How does a small helical protein grip a surface that is both oily and charged? The site here, on a colicin immunity domain-containing protein from Actinomycetes, mixes aromatic and aliphatic side chains with aspartates and arginines. A binder must cover the nonpolar parts while giving any charge it buries a partner.

The target sequence: MAGQLDSYVIVARALVESRMSAQEFETVFLSIFRGEGDMFSDAETRALHSLFLDVDSYCSNPDLRDTGDLDDDGLIESARKFLDAVHS

The starting design, a 93-residue minibinder: DLERSRREFLEVIERSKDPRLKKLLRELYDALIRMLRARGRTRRERFRAFYEAHQLYFEVIDLLKDREEKRIVKELFRAVIRAFLQRRFRRRR

Structure prediction before any mutation:
């Protein structure tokens, strides 16, 4: 297992495979990410931090969602792109 | 629009009445500038700059109560991260 990246792959796969809701993914992802101290390769950093920007832009409540915020489907697509980028 | 986000962020700093929060906001701003400057440096230096900016970001977001101030901080942070990720390894000198 290569550092903490495998934890992100496991959680992203759970979201993409509908074993986890987008709200749960937001919570779990940020819990891991806030405690993150591992140094990744440049490609891994780009993939992980692109996913982070999308999680940070995610809003589960459509009544509170602004222009540019992601909905559930947007976050799922972001996780799929992350999985494609890292080839777990 | 990076310049507008930068100006709005500086206004949040200026208007802050809480000395602790004001200090953290200034530190975050400086960390974001350092992050942009790190794009032409070593991987270890880029990681350190990125890590410091994120830690300060979370501290600031956790302390901010006002939704509009949070939005302004998030917008600059996101703009800097996007710039960092797009051209972070380009070095000509």
């Amino acid at each position: 297992m290569a550092g903490q990246l495998d934890s992100y792959v496991i959680v992203a796969r759970a979201l993409v495979e509908s074993r986890m809701s987008a709200q749960e993914f937001e919570t779990v992802f940020l819990s891991i990410f806030r405690g993150e101290g591992d140094m990744f390769s440049d490609a891994e950093t780009r993939a992980l931090h692109s996913l982070f920007l999308d999680v940070d832009s995610y809003c589960s409540n459509p009544d509170l969602r602004d222009t540019g915020d992601l909905d559930d489907d947007g976050l799922i697509e972001s996780a799929r792109k992350f999985l494609d980028a890292v080839h777990s | 629009d990076l310049e507008r986000s930068r100006r709005e962020f500086l206004e949040v700093i200026e208007r802050s009445k809480d000395p602790r929060l004001k200090k953290l906001l200034r530190e975050l701003y400086d960390a974001l500038i350092r992050m942009l400057r790190a794009r032409g440096r070593t991987r270890r230096e880029r990681f350190r700059a990125f890590y410091e900016a994120h830690q300060l970001y979370f501290e600031v977001i956790d302390l901010l109560k006002d939704r509009e101030e949070k939005r302004i901080v998030k917008e600059l942070f996101r703009a800097v991260i996007r710039a960092f990720l797009q051209r972070r390894f380009r070095r000509r000198r």

All the structures and binding effects here come from computation, and none from measurement. The binder meets the target with its third and fourth helices. Each trial mutates the current lead, which at first is the starting design.

Binder Tyr51 rests against target Gly37, and binder Leu85 against target His49. What would you expect Tyr51→Phe with Leu85→Val to do to binding, if anything?

Prediction: Probably weaken it. The variant has no reliable pose, so its contacts are unknown. A shorter valine may fall short of His49, but the lost tyrosine hydroxyl could also matter.

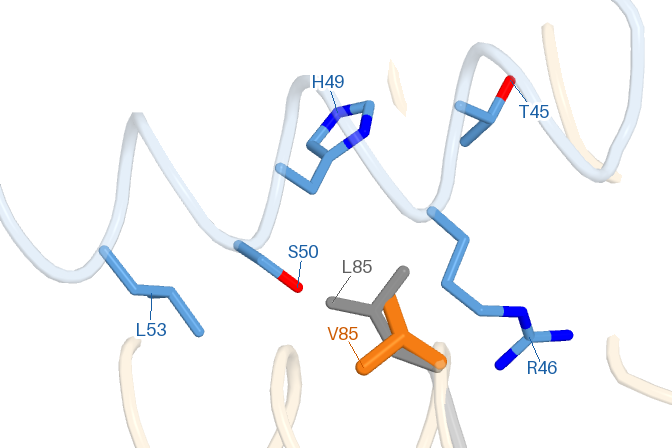
Leu85→Val near target Thr45, Arg46 and His49, with the old side chain gray, the new one orange and target residues blue. Throughout, dashed lines are the polar contacts of just the one model drawn; only those that persist from model to model count as bonds in the text.

Binder Asp62 forms a salt bridge with target Arg34. Binder Arg78 lies against target Leu53, Asp56 and Ser57, holding Asp56 by a salt bridge and a backbone hydrogen bond. After Asp62→Phe and Arg78→Glu, should the binder attach better?

Prediction: No, it attaches less well. No convincing complex emerges. Both salt bridges lose a partner, and glutamate would probably repel Asp56, though the two effects cannot be separated.

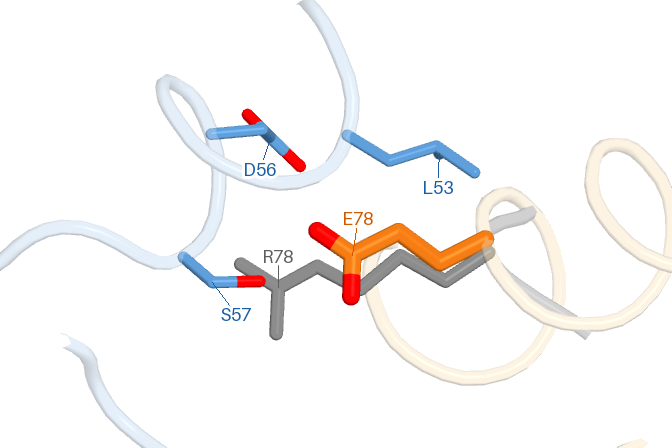
Arg78→Glu, laid onto the earlier pose, with target Leu53, Asp56 and Ser57.

Binder Lys74 also pairs with target Asp56. Would you expect the Lys74→Asn variant to be a stronger binder than the current lead, or a weaker one?

Prediction: A weaker one, with an uncertain pose. Asparagine is short and neutral, which suggests that Asp56 needs lysine's reach or charge even with Arg78 nearby.

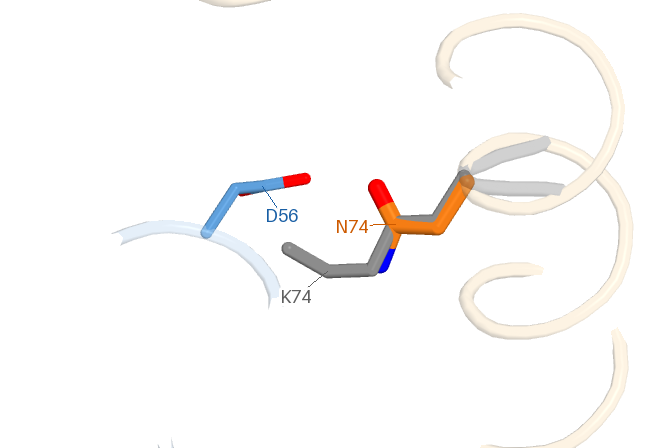
Lys74→Asn, laid onto the earlier pose, with target Asp56.

Binder Phe50 packs against target His49, while Phe89, in a binder loop, has no lasting contact. Is there any binding benefit from Phe50→Tyr with Phe89→Pro?

Prediction: Yes, a predicted benefit, and this becomes the current lead. Tyr50 keeps His49 and adds packing and a hydrogen bond to target Thr45. Pro89 makes no steady contact, and binder Arg78 loses its packing against Asp56. The new hydrogen bond may help, as may a stiffer loop.

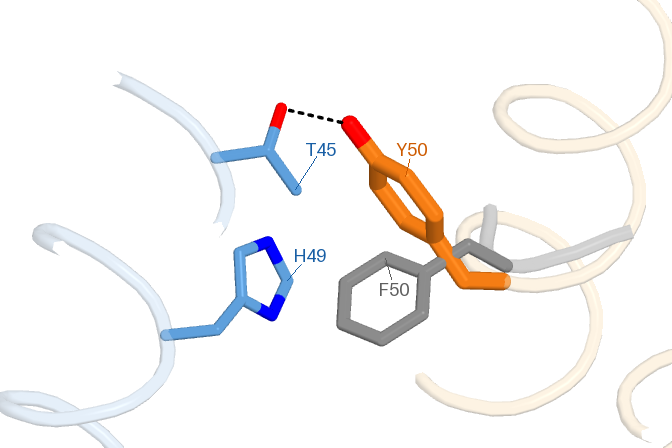
Phe50→Tyr with target Thr45 and His49.

Binder Pro89, then, has no regular partner on the target. What do you expect Pro89→Val to do to the strength of binding?

Prediction: Probably weaken it. Valine has no steady contact either, so contacts do not explain the result. Proline restricts the backbone and may help shape the end of the fourth helix.

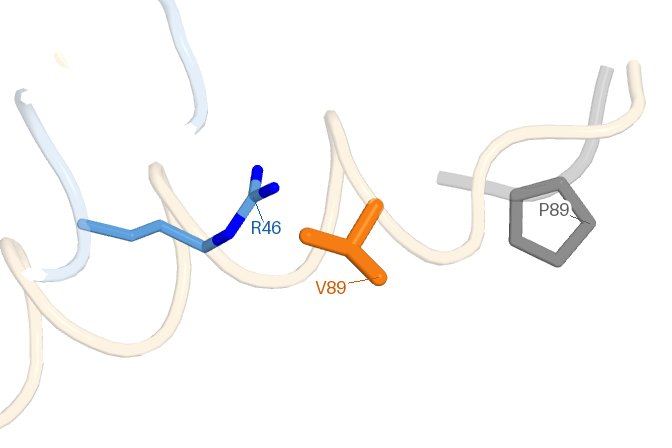
Pro89→Val near target Arg46, with the old binder laid onto the new pose.

Binder Tyr50 touches target Thr45 and His49, and binder Arg71 has no consistent contact. Does the binder attach better after Tyr50→Leu and Arg71→Lys?

Prediction: Yes, far better, and both mutations enter the current lead. Leu50 touches His49 alone, and Lys71 just grazes target Asp66. The hydrogen bond to Thr45 is evidently dispensable. A compact leucine may let the helices settle more closely, but neither mutation can take sole credit.

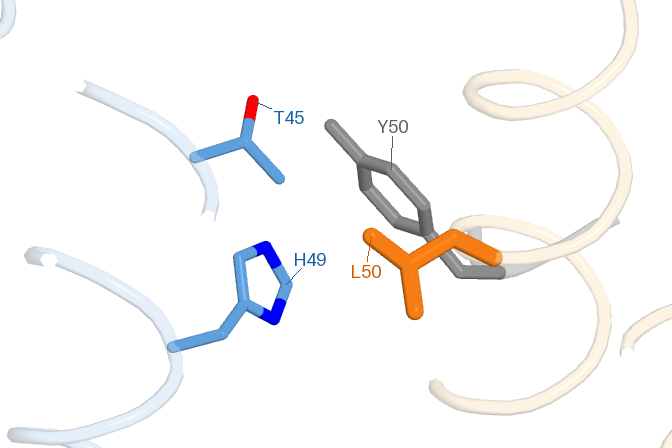
Tyr50→Leu with target Thr45 and His49.

Binder Arg46 forms a salt bridge with target Asp42. Binder Lys74 forms one with Asp56 and also hydrogen-bonds to its backbone. Which better describes the variant with Arg46→Leu and Lys74→Glu: stronger than the current lead, or weaker?

Prediction: A much weaker binder, with no dependable pose. Two positive charges leave an acidic surface, and a negative one arrives beside Asp56, where repulsion is likely.

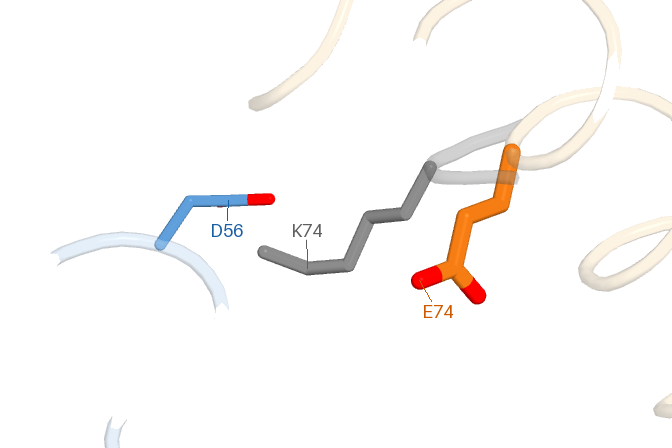
Lys74→Glu with target Asp56.

Binder Phe47 lies across the target loop of Gly37, Asp38 and Met39. Any binding benefit from Phe47→Val?

Prediction: No benefit, no harm, and the lead keeps Phe47. Valine touches only Met39, but binder Tyr51 gains packing against target Glu36 and a hydrogen bond to the Asp38 backbone. The neighbor may be making up for the missing ring.

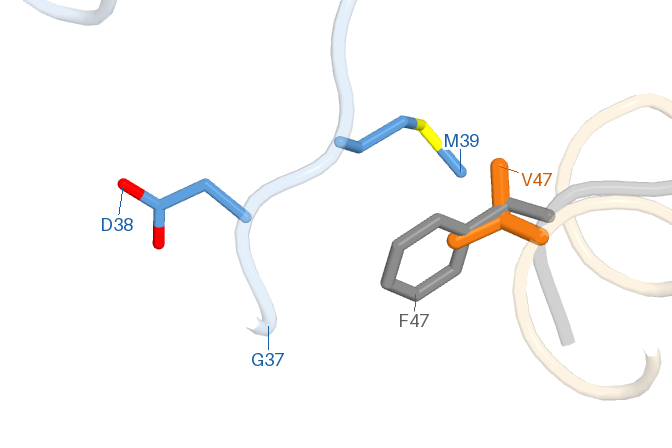
Phe47→Val with target Gly37, Asp38 and Met39.

Binder Leu50 sits against target His49, and binder Asp62 pairs with target Arg34. How would you expect Leu50→Phe with Asp62→Glu to affect binding?

Prediction: Probably weaken it greatly. Phe50 still touches His49 and Glu62 still pairs with Arg34, so the contacts alone offer no explanation. Crowding by a ring at position 50 would fit the gain when leucine replaced tyrosine, but the longer acid could also be responsible.

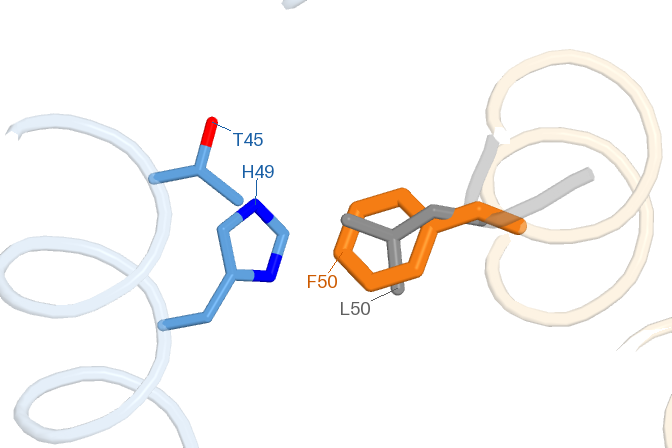
Leu50→Phe with target Thr45 and His49.

Binder His54 nestles against target Phe33, His49 and Phe52, hydrogen-bonding to His49. Binder Arg78 holds target Asp56 and Ser57. With His54→Ala and Arg78→Leu, should the binder attach better than before?

Prediction: No, it attaches far less well, and no trustworthy pose is found. Alanine would leave a hollow among the rings, and leucine can supply neither a salt bridge nor a side-chain hydrogen bond. Either loss could be costly.

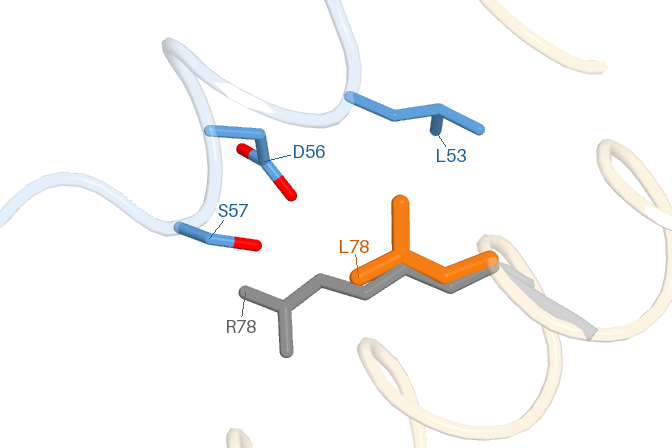
Arg78→Leu, laid onto the earlier pose, with target Leu53, Asp56 and Ser57.

Binder Leu85 packs against target Thr45, Arg46 and His49, while binder His54 sits among the target's rings. Is the variant with His54→Ala and Leu85→Phe a stronger binder than the current lead, or a weaker one?

Prediction: A far weaker one, again without a settled pose. The mutation shared with the previous trial casts suspicion on Ala54, although it is never tested alone and Phe85 may be too bulky.

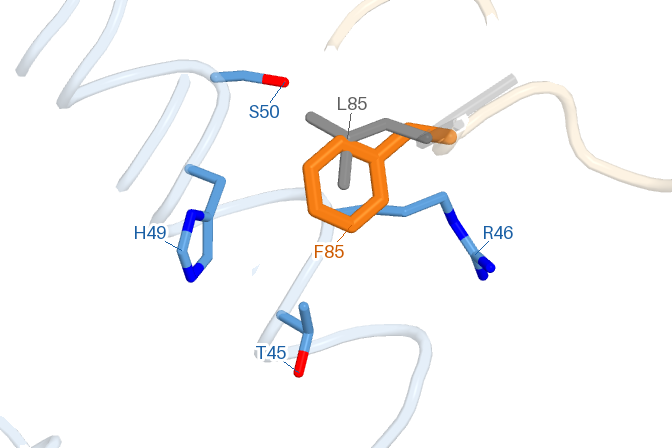
Leu85→Phe, laid onto the earlier pose, with target Thr45, Arg46 and His49.

Binder Phe58 contacts target Phe33, Arg34 and Phe52. Would you expect any binding benefit from Phe58→Ile?

Prediction: None. It is a severe liability, leaving the pose in doubt. Isoleucine is also hydrophobic, so oiliness alone seems insufficient. This patch probably needs the reach and flat face of an aromatic ring.

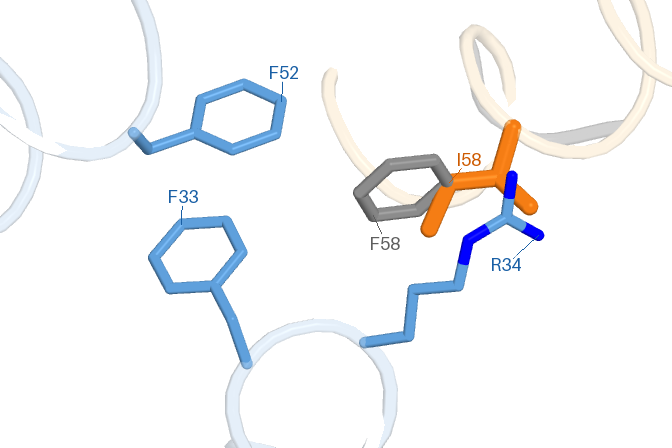
Phe58→Ile, laid onto the earlier pose, with target Phe33, Arg34 and Phe52.

Binder Arg43 touches target Met39 and Asp42 and hydrogen-bonds to the backbone of Phe40. What would you expect Arg43→His to do to binding?

Prediction: Probably strengthen it, and His43 joins the current lead. It keeps those contacts and adds target Ser41, perhaps because a compact ring fits this turn better. Elsewhere, binder Phe77 gains packing against Leu53, and Arg78 against Asp56. The gain comes even though binder Arg46 loses its salt bridge to Asp42 and binder Arg88 approaches the like charge of target Arg46.

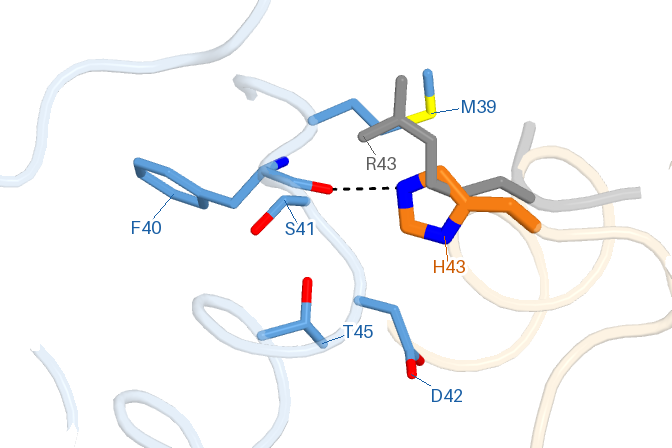
Arg43→His with target Met39, Phe40, Ser41 and Asp42.

Binder Arg78 now touches target Leu53, Asp56 and Ser57, with polar bonds to the latter two, and binder Pro89 rests on target Asp42. After Arg78→Lys and Pro89→Val, does the binder attach better?

Prediction: No, it attaches less well. Lys78 still touches Asp56 and hydrogen-bonds to Ser57, but loses the salt bridge, the backbone bond and Leu53. Val89 lets go of Asp42. Binder Arg46 regains its salt bridge, while binder Arg82 loses one with target Asp54. Arginine's broad tip may serve better, but Val89 alone was already unfavorable and could account for the decline.

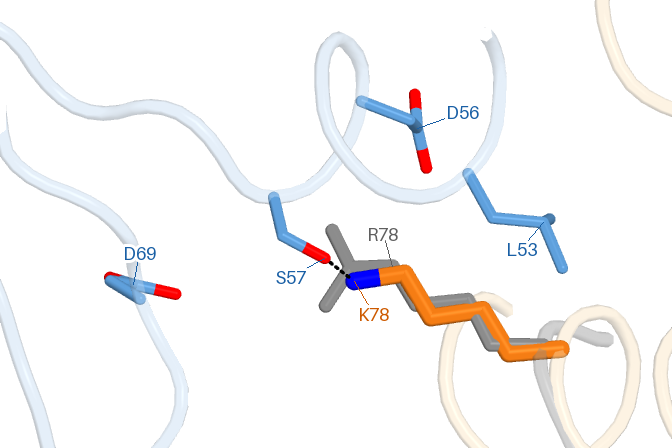
Arg78→Lys with target Leu53, Asp56, Ser57 and Asp69.

Binder Lys74 retains its salt bridge to target Asp56. Does Lys74→Glu by itself make a stronger binder than the current lead, or a weaker one?

Prediction: A far weaker one, with no credible pose. Here the charge reversal is isolated. Together with the asparagine result, it suggests that Asp56 needs a positive partner at this position.

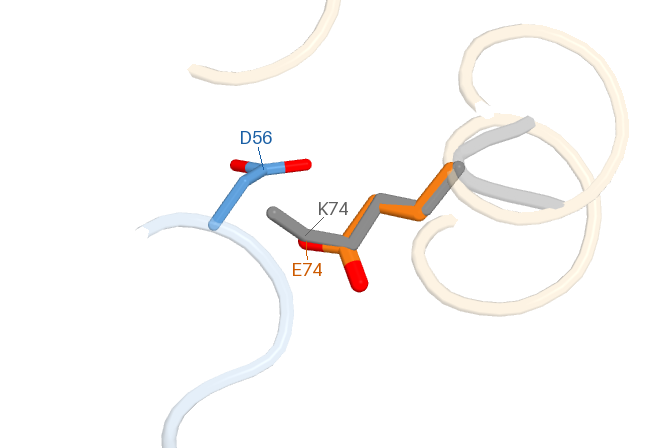
Lys74→Glu, laid onto the earlier pose, with target Asp56.

Binder Arg44 leans on target Met39. Is any binding benefit to be expected from Arg44→Glu?

Prediction: No benefit, no harm, so Arg44 stays. Glutamate touches Met39 too. The contact probably uses the carbon stem of either side chain, leaving the charge of little consequence.

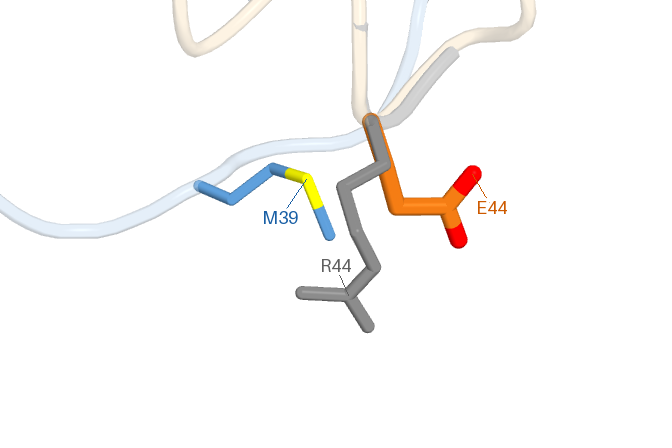
Arg44→Glu with target Met39.

Binder Tyr57 packs against target Asp56 and hydrogen-bonds to it, and binder Pro89 touches target Asp42. What should Tyr57→His with Pro89→Val do to the strength of binding?

Prediction: Probably weaken it greatly. His57 only brushes target Phe52 and Asp56, without the hydrogen bond, and Val89 has no steady contact. Binder Arg78 also loses packing against Asp56, though Lys74 gains some. The drop exceeds those in the other Val89 trials, suggesting that tyrosine's long reach matters.

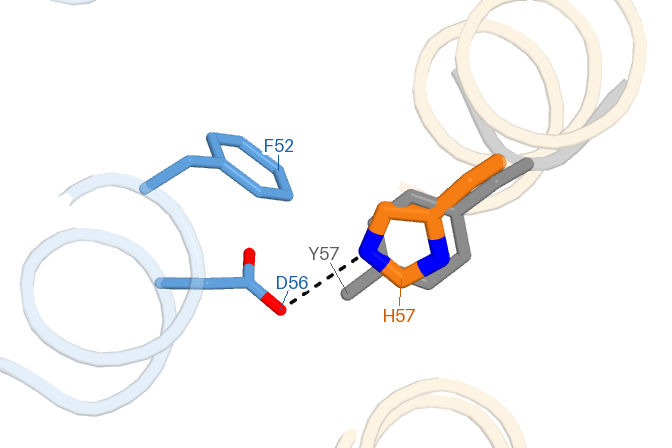
Tyr57→His with target Phe52 and Asp56.

Binder Phe47 still covers target Gly37, Asp38 and Met39. After Phe47→Leu, should the binder attach better than before?

Prediction: No, about as before, and the lead is unchanged. Leucine touches target Met39 and Thr45, while a few packing contacts shift elsewhere. As with valine, binder Tyr51 picks up Glu36 and the Asp38 backbone, which may compensate for the smaller side chain.

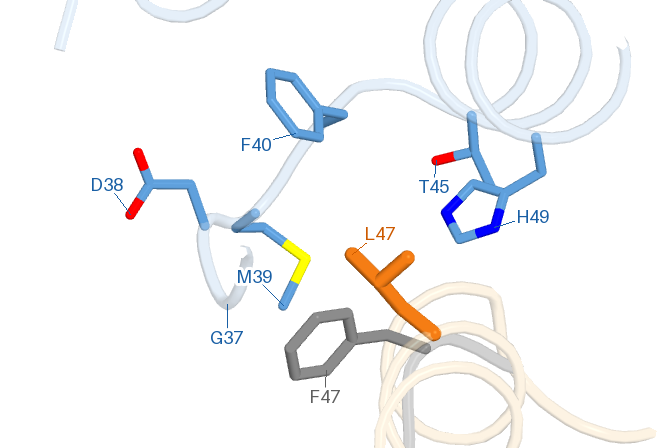
Phe47→Leu with target Gly37, Asp38, Met39 and Thr45.

The best design overall carries Arg43→His, Phe50→Leu, Arg71→Lys and Phe89→Pro. It is predicted to bind far better than the starting design, with a confidently modelled interface.

Its sequence: DLERSRREFLEVIERSKDPRLKKLLRELYDALIRMLRARGRTHRERFRALYEAHQLYFEVIDLLKDREEKKIVKELFRAVIRAFLQRRPRRRR

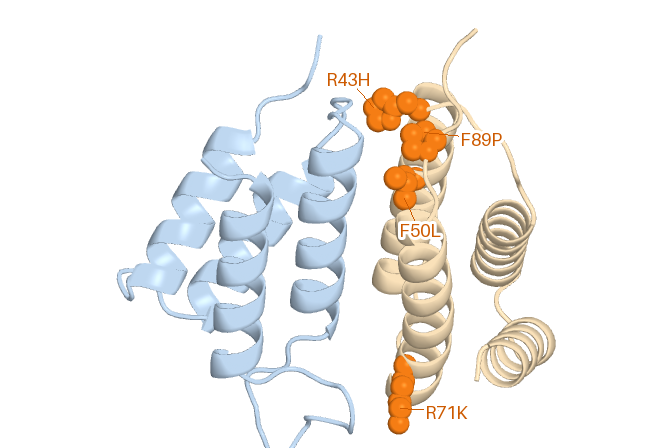
The final complex, with the target pale blue, the binder pale orange and side chains that differ from the start as orange spheres.

So what does this target want from a binder? The predictions favor an aromatic ring at binder position 58 against target Phe33 and Phe52, and probably His54 beside it. Binder Phe77 and Ile81 cover target Leu53 in the model, though neither is varied. Around target Asp56, the predictions favor a positive Lys74 and, less directly, Arg78 and a hydrogen-bonding Tyr57.

At the edges, they favor binder His43 against the target stretch from Met39 to Asp42, and proline over valine at binder position 89. On evidence from paired mutations, leucines at 50 and 85 suit target His49, while Lys71 and Asp62 supply opposite charges to target Asp66 and Arg34. Binder position 44 tolerates a charge reversal, and 47 accepts smaller hydrophobic side chains. Above all, the predictions argue against placing an acid near Asp56 or removing the rings that meet the target's aromatic patch.